# Designing a minibinder against an IclR family transcriptional regulator

The target is an IclR family transcriptional regulator from Micrococcales.

Target sequence: MPTQRDGTPVSVLARQLRILDTFDAGTVFLSLSEIAERSGLPMTTTHRLVAELVEERMLERLPDRSYQLGLRLWELAARTPRAMGLREIAAPMVQFVQGQVRQHTQLGVEGGYDVVYLDRASAPNAVVNATIVGGRISLGASAIGHVLLSDKPRAFLAKIVEAGIRRYTDKTPQTLDELVDVVDRVRELGYSVADGFIHPAARGMAAPIYGPDGRVLAGLGMVVPSGEPVNMRIVELLRSAARRVSQQMRAAYIDPDHPHALPGAKFRVLINSSKSSMEYFEGNEGG

Starting binder sequence: MKEEIRKYLKILSKIAIIIDVIAFENYKDPEDAIEFIKEVYKELKKLVKEVMKDEELKEFLLEQLEFQMEDSIEFVKEIFKIMEEEEEE

In silico complex, binder last:
């Protein structure tokens, strides 16, 4: 990986990243002037830096002279543990869950102090999730964020609060104690509920997807109307779906040197297994 | 060998959830969905036996396919149970 040429991390590289940051899930095509406006860079600077990003395939120029994020970004992301084909494996499940409950369904990962959404499935009659469109959502504010924080130390939660959690409603966590309380409930329950944290009429819910190292890799979430008791069947569906994706992430990306990756080992069932598979082994011994 | 194993594991993982979805969405009874899953994995095992020349890789993939079938069946049964109270016309 090339280092920064002049030794100042805020200069050229930071500006290139600001340009890339102007794109999000709700804004996939931008003109050069829109990129300059959103990035806060002068037009001449934006033109030069965008041209460099196009040459490196980090951006793509379209026939109508607009731009989109380039294929190289996907290629690089696919080489990280967090992106070990997660979107490809999870996408059928995201669509399936949305089809069953007919509510916005989302897949998110950690990106700095925010949730980065890798996939979304929307329903025309679902609760409007307008507060997420075109923006980043803090890990501290969203149900998916709380799942992602559930395996983080208190010190990391403190950094989230110090960086600032955008206040969307009076319920949005703002202090470390508030955030710790929310995250501790996720640890206890194995899923998150964020009732009115971003929009008073909306309830975010999410379940953890685990990577091959057993750490939280992603959150599978949805947005439902608030005001009714939590529908535990929806929670069960989310948890079951997330567990199934976790099984596939472990199956696809387990470290080949892991003791349970050896050919012919009985314990390969455990590598691919869910909690139910462990109960199966215990039941056979007891039964 | 380890890099080759990872390539095949990625392929299996990409299609596994699709098999689950097809099984649940195209059959009304859990028993029929389970039979579909068993037949798909039976054919996948047959293919592995026919095309894989490396005995260690073959044995590993056959075990993974059995594993995937068991997990697929467990998941689809669970979804049928979860969704049974929302069944209407």
């Amino acid at each position: 990986m090339p280092t920064q040429r002049d030794g100042t991390p805020v200069s050229v590289l930071a500006r290139q990243l600001r340009i890339l940051d102007t794109f999000d899930a709700g804004t996939v095509f931008l003109s050069l002037s829109e990129i300059a406006e959103r990035s806060g860079l002068p037009m001449t600077t934006t033109h030069r830096l965008v041209a460099e990003l196009v040459e490196e395939r980090m951006l793509e120029r379209l026939p109508d002279r607009s731009y989109q994020l380039g294929l190289r970004l996907w290629e690089l992301a696919a080489r990280t543990p967090r992106a070990m084909g997660l979107r490809e494996i999870a996408a059928p499940m995201v669509q399936f869950v949305q089809g069953q409950v007919r509510q916005h369904t989302q897949l998110g990962v950690e990106g700095g102090y925010d949730v980065v959404y890798l996939d979304r499935a929307s329903a025309p009659n679902a609760v409007v999730n307008a507060t997420i469109v075109g923006g980043r959502i803090s890990l501290g504010a969203s149900a998916i964020g709380h799942v992602l924080l559930s395996d983080k130390p208190r010190a990391f939660l403190a950094k989230i609060v110090e960086a600032g959690i955008r206040r969307y409603t009076d319920k949005t966590p703002q202090t470390l104690d508030e955030l710790v309380d929310v995250v501790d409930r996720v640890r206890e329950l194995g899923y998150s509920v964020a009732d009115g944290f971003i929009h008073p009429a909306a309830r975010g819910m999410a379940a953890p997807i685990y990577g091959p190292d057993g750490r939280v890799l992603a959150g599978l979430g949805m947005v439902v109307p608030s005001g009714e008791p939590v529908n535990m069947r929806i929670v069960e569906l989310l948890r079951s779906a997330a567990r199934r994706v976790s099984q596939q992430m472990r199956a696809a990306y387990i470290d080949p040197d892991h003791p349970h990756a050896l050919p012919g080992a009985k314990f390969r069932v455990l590598i691919n297994s869910s909690k139910s598979s462990m109960e199966y082994f215990e039941g056979n011994e007891g039964g | 060998m380890k890099e080759e194993i990872r390539k095949y594991l990625k392929i299996l993982s990409k299609i596994a959830i699709i098999i689950d979805v097809i099984a649940f969405e195209n059959y009304k009874d859990p028993e029929d969905a389970i039979e579909f899953i068993k037949e798909v994995y039976k054919e996948l095992k047959k293919l592995v036996k026919e095309v894989m020349k490396d005995e260690e890789l073959k044995e590993f993939l056959l075990e993974q396919l059995e594993f995937q079938m068991e997990d697929s069946i467990e998941f689809v049964k669970e979804i049928f149970k979860i969704m049974e109270e929302e069944e209407e016309e």

All structures and outcomes here are computed predictions, with no binding measurements behind them.

## The binder's first helix

The mutant K10M/A16R scores far below the starting design. In the binder's first helix, Lys10 originally rests against the target's Tyr253, and methionine keeps that contact while also reaching Gly85 and Ile89. Binder Ala16 lies against the target's Gln248, to which the much longer arginine adds a hydrogen bond.

These gains come with losses along the helix: binder Arg6 gives up a hydrogen bond to the target's Ile254 backbone, and binder Ser13 and Ile17 lose touch with the target's Ala252 and Arg244, respectively. Arginine may be too bulky for a site that suits alanine, but the two mutations cannot be judged separately. The starting design remains the running best.

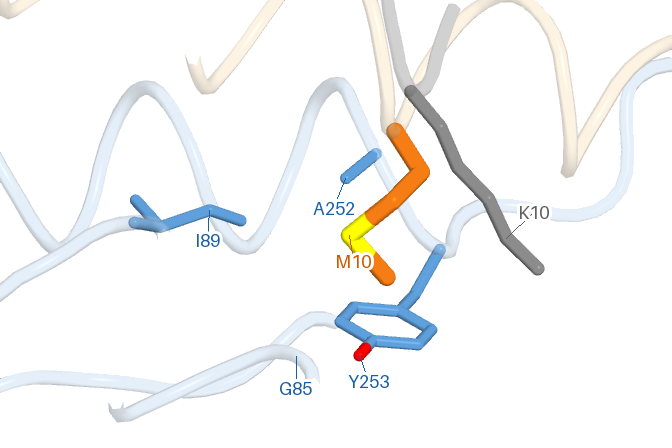
K10M near the target's Gly85, Ile89, Ala252 and Tyr253, with the old side chain in gray, the new one in orange and target residues in blue. These views use one predicted model apiece and draw its polar contacts as dashes; some don't hold up in repeat predictions, and the text doesn't count them.

K7R, in the same helix, is disfavored by the calculation and is not kept. Both side chains are positively charged, and neither engages the target consistently. Elsewhere, binder Lys2 and Lys14 gain contacts with the target's Asp257 and Glu88, while binder Ile17 again loses Arg244. These indirect changes offer no clear explanation.

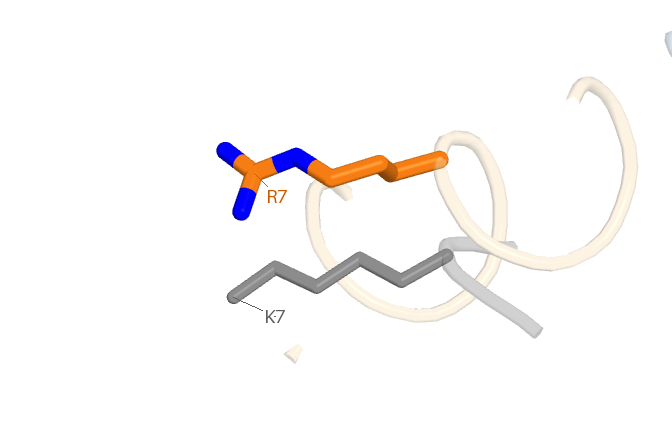
K7R, with no target residue near enough to be drawn.

## The third helix and the target's tail

E59G/E63F is predicted to be neutral. In the binder's third helix, Glu59 has no lasting contact with the target, and glycine only grazes the target's Pro263. Binder Glu63 hydrogen-bonds to the backbone of Gly264 in the target's C-terminal tail, whereas phenylalanine lies against Leu270. A polar interaction is thus traded for a hydrophobic one, and binder Phe67 also loses the target's Arg268. Gains and losses may cancel, and the running best is unchanged.

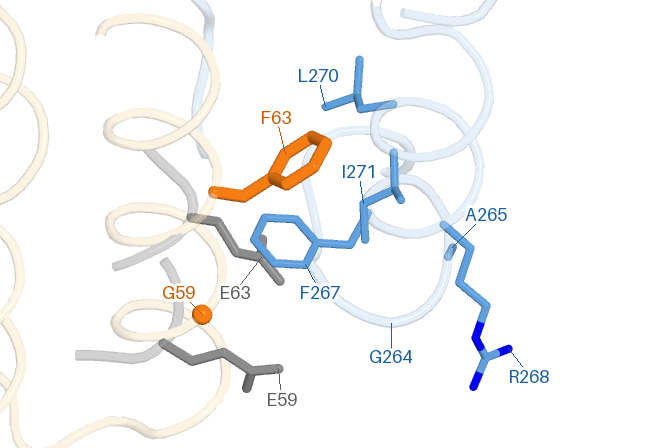
E63F and E59G beside the target's Gly264, Ala265, Phe267, Arg268, Leu270 and Ile271.

## Binder positions 10 and 21

The calculation favors K10F/V21I over the starting design. Phenylalanine at binder position 10 leaves lysine's partner, Tyr253, and settles against the target's Gly85, Glu88 and Ile89. Because glycine has no side chain, it leaves room for a flat ring to approach the helix. At binder position 21, valine touches the target's Phe96, and isoleucine, one carbon larger, spans both Phe96 and Pro92.

Better hydrophobic coverage plausibly outweighs the contacts lost by binder Ser13, Ile17 and Phe67. Neither mutation can take the credit alone, however, and Met10 also reached Gly85 and Ile89 in a mutant that fared poorly. K10F/V21I becomes the running best.

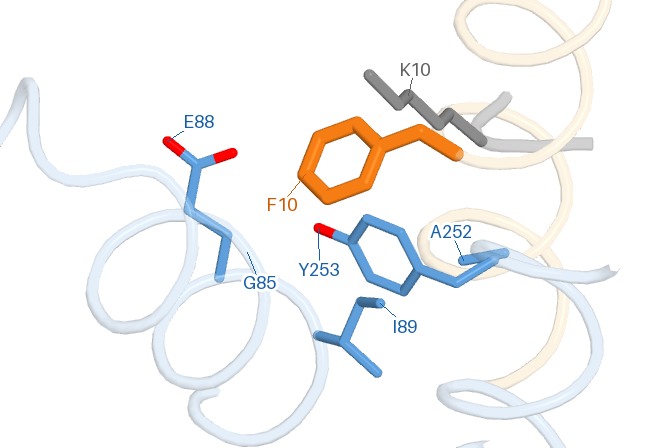
K10F with the target's Gly85, Glu88, Ile89, Ala252 and Tyr253.

## The binder's C-terminus

With E89D, the design scores level with the running best. The binder's terminal Glu89 forms a salt bridge with the target's Arg233, which the shorter aspartate does not maintain. That bridge appears dispensable, perhaps because binder Glu86 also pairs with Arg233. The mutation is not carried forward.

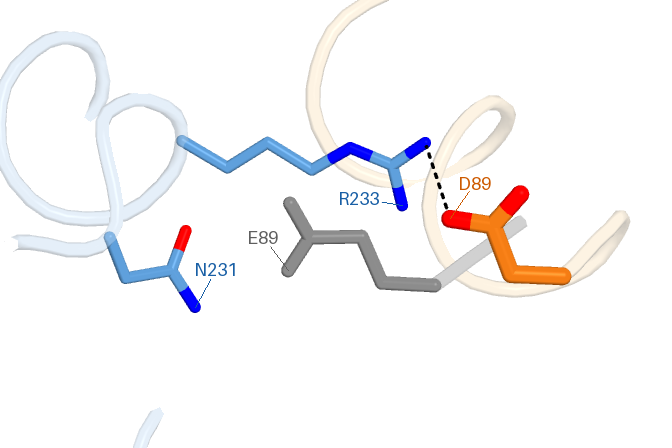
E89D near the target's Asn231 and Arg233.

## The central patch and its surroundings

I5L/I17D is predicted to be strongly deleterious. In the running best, binder Ile5 touches the target's Pro256, and binder Ile17 sits among the target's Ile89, Met93, Val245 and Gln248. The mutant cannot be placed reliably on the target, so its new contacts are unknown. Leucine is a conservative replacement, whereas aspartate would have to shed water and bury its charge in a largely nonpolar patch. I17D is therefore the likelier cause, although it is not tested alone. Both isoleucines stay.

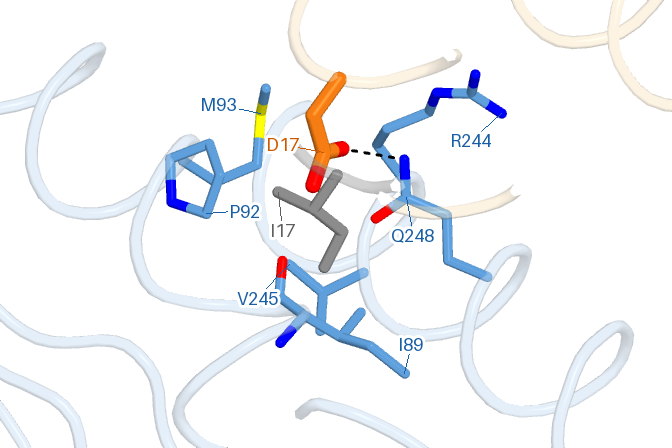
I17D amid the target's Ile89, Pro92, Met93, Arg244, Val245 and Gln248.

E70I, in the binder's third helix, scores far below the running best and also yields no dependable binding arrangement. Glu70 has no persistent partner on the target, so the contacts do not account for this. Glutamate might contribute a longer-range attraction to the target's nearby Arg250 and Arg268, or suit the helix better than a β-branched residue does. Glu70 is retained.

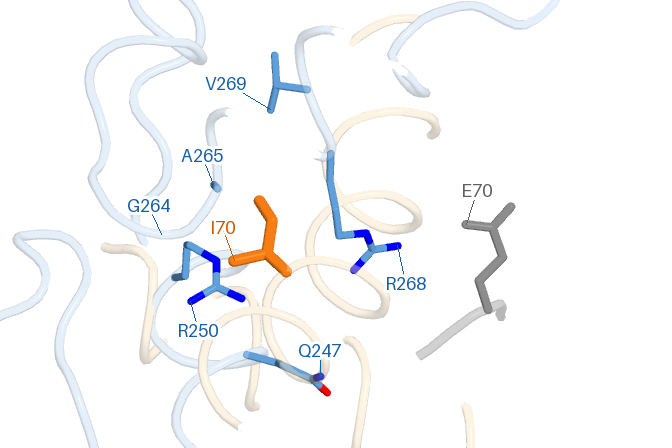
E70I, overlaid on the earlier design's pose, with the target's Gln247, Arg250, Gly264, Ala265, Arg268 and Val269.

## The binder's periphery

M1G is predicted to be beneficial. Neither methionine nor glycine at the binder's N-terminus holds a contact with the target, although binder Ser13 regains its contact with the target's Ala252. Removing the side chain might subtly alter how the first helix sits, but no direct interaction explains the gain. M1G joins K10F/V21I in the running best.

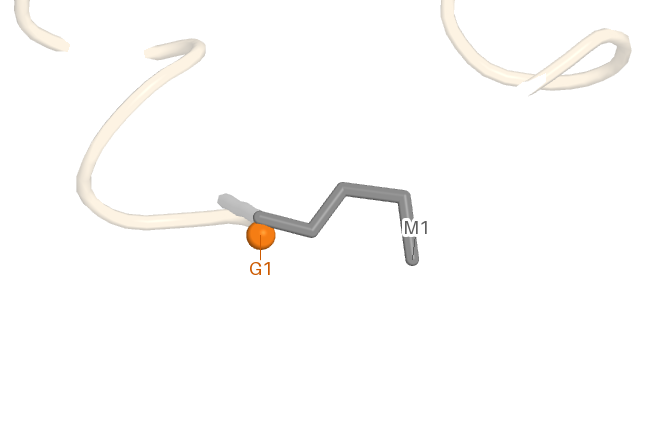
M1G, with no target residue within drawing range.

The calculation is indifferent to M52V. Binder position 52 lies in a loop away from the target, and both hydrophobic side chains stay out of the interface. Met52 remains.

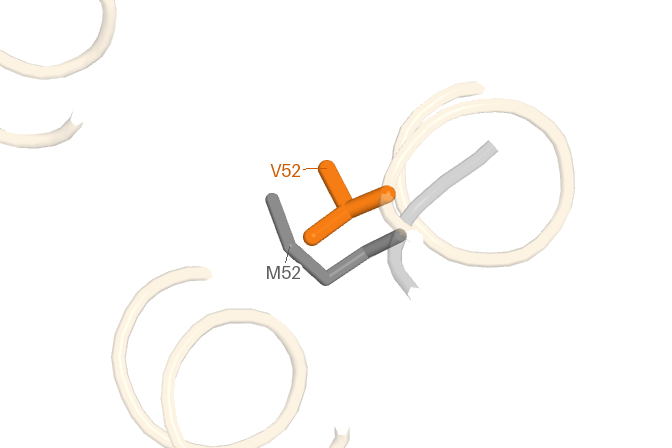
M52V, with no target residue close enough to show.

L57I is predicted to be neutral as well. Leu57, in the binder's third helix, only brushes the target's Pro256, and its isomer isoleucine loses even that. So marginal a contact seems to contribute little, and the running best stands.

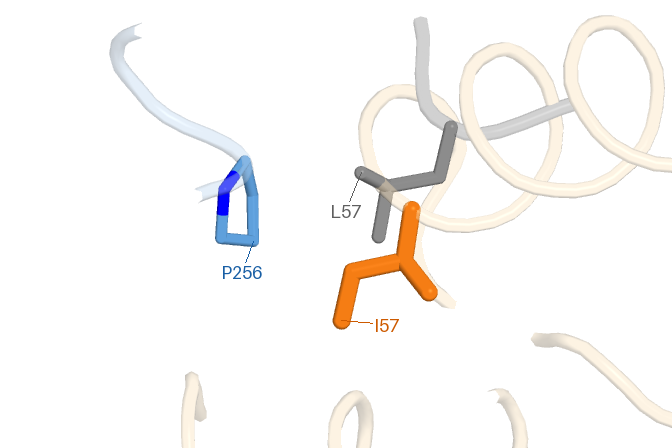
L57I beside the target's Pro256.

## Polar contacts with the target's Gln248 and Arg244

S13E/D20L is heavily disfavored by the calculation. Binder Ser13 fits against the target's Ile89, Gln248 and Ala252, hydrogen-bonding to Gln248 and to the backbone of both Gln248 and Ala252. Binder Asp20, two helical turns along, forms a salt bridge with the target's Arg244.

No trustworthy model of the mutant complex emerges. Glutamate is probably too large for the serine site and cannot donate its hydrogen bonds, while leucine cannot pair with arginine's charge. Either change could be responsible, and neither is kept.

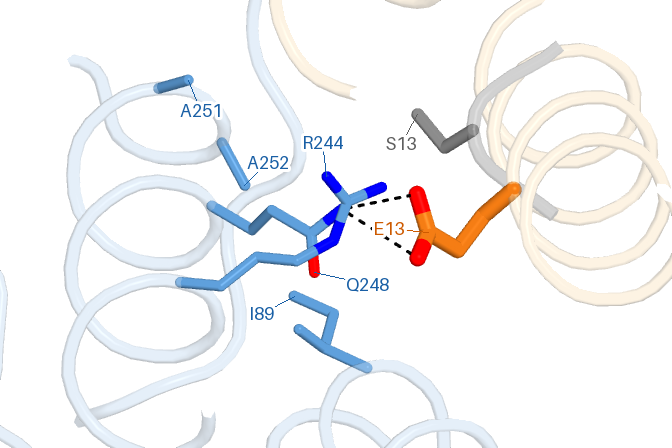
S13E with the target's Ile89, Arg244, Gln248, Ala251 and Ala252.

## Along the two binding helices

E56D scores about the same as the running best. Shortening this side chain in the binder's third helix preserves its charge, and neither form has a regular target partner. Binder Glu85 and Glu89 gain contacts with the target's Arg233 to no evident advantage, so Glu56 stays.

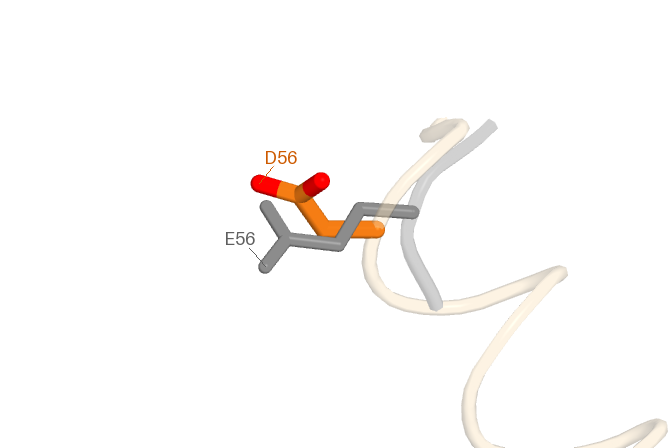
E56D, with no target residue near enough to appear.

For L9P, the predicted effect is severely deleterious. Binder Leu9 rests on the target's Ala252, but proline meets Phe267 instead and the whole binder shifts. Binder Lys2 loses its salt bridge to the target's Asp257, and binder Phe60 parts from Pro256. Proline lacks the backbone hydrogen needed for helical bonding, so it probably distorts the helix that carries much of the interface. Leu9 is retained.

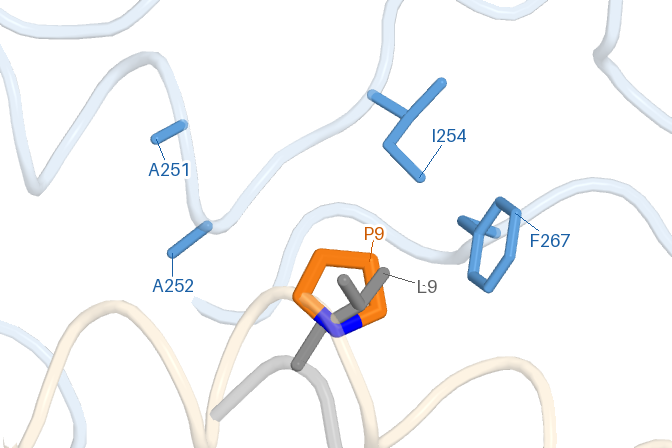
L9P near the target's Ala251, Ala252, Ile254 and Phe267.

F75H/E86Q scores below the running best. Phe75, in the binder's third helix, covers the target's Met93, Ser240 and Arg244, while the smaller, more polar histidine reaches only Arg244. Near the binder's C-terminus, glutamine at position 86 still touches the target's Arg233 but lacks the charge for glutamate's salt bridge. Binder Ser13 also loses its close fit to Ala252. Reduced nonpolar burial and the lost charge pair may both contribute, and the mutations are dropped.

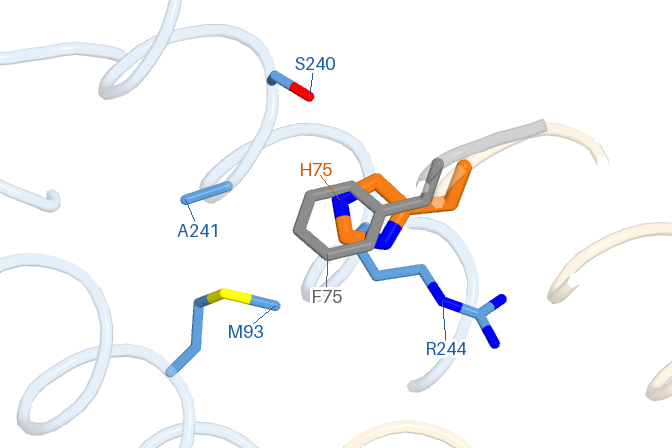
F75H with the target's Met93, Ser240, Ala241 and Arg244.

## What the target asks of a binder

The best design overall carries M1G/K10F/V21I. It scores above the starting design, and its interface is predicted with confidence.

Final binder sequence: GKEEIRKYLFILSKIAIIIDIIAFENYKDPEDAIEFIKEVYKELKKLVKEVMKDEELKEFLLEQLEFQMEDSIEFVKEIFKIMEEEEEE

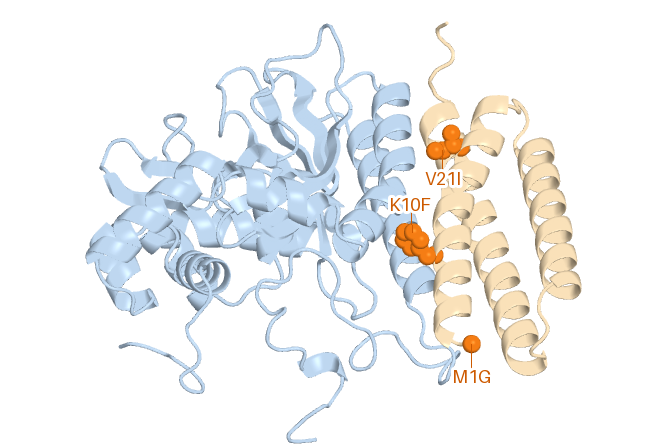
The final complex, with the target in pale blue, the binder in pale orange and side chains that differ from the start as orange spheres.

The predictions favor hydrophobic side chains over the target's Ile89, Pro92, Met93, Phe96 and Val245. The binder's first helix supplies Phe10, Ile17, Ile18, Ile21 and Phe24, and its third adds Phe75 and Ile79. The enlargements at positions 10 and 21 are supported only as a pair.

Near the target's Gln248 and Ala252, the favored designs keep small residues: a hydrogen-bonding serine at binder position 13 and alanine at 16. Around the hydrophobic patch, binder Lys14 pairs with the target's Glu88, while binder Asp20, Glu78 and Glu86 pair with Arg244, Arg243 and Arg233, respectively.

The predictions argue against proline in the first helix and, from paired mutations only, against charge at position 17, long charged residues at 13 or 16, and losing Asp20, Phe75 or Glu86. Conservative changes at 52, 56, 57 and 89 make little difference. Lack of contact does not guarantee freedom, however: the calculation prefers Gly1, Lys7 and Glu70 to the alternatives tried, for reasons the contacts leave open.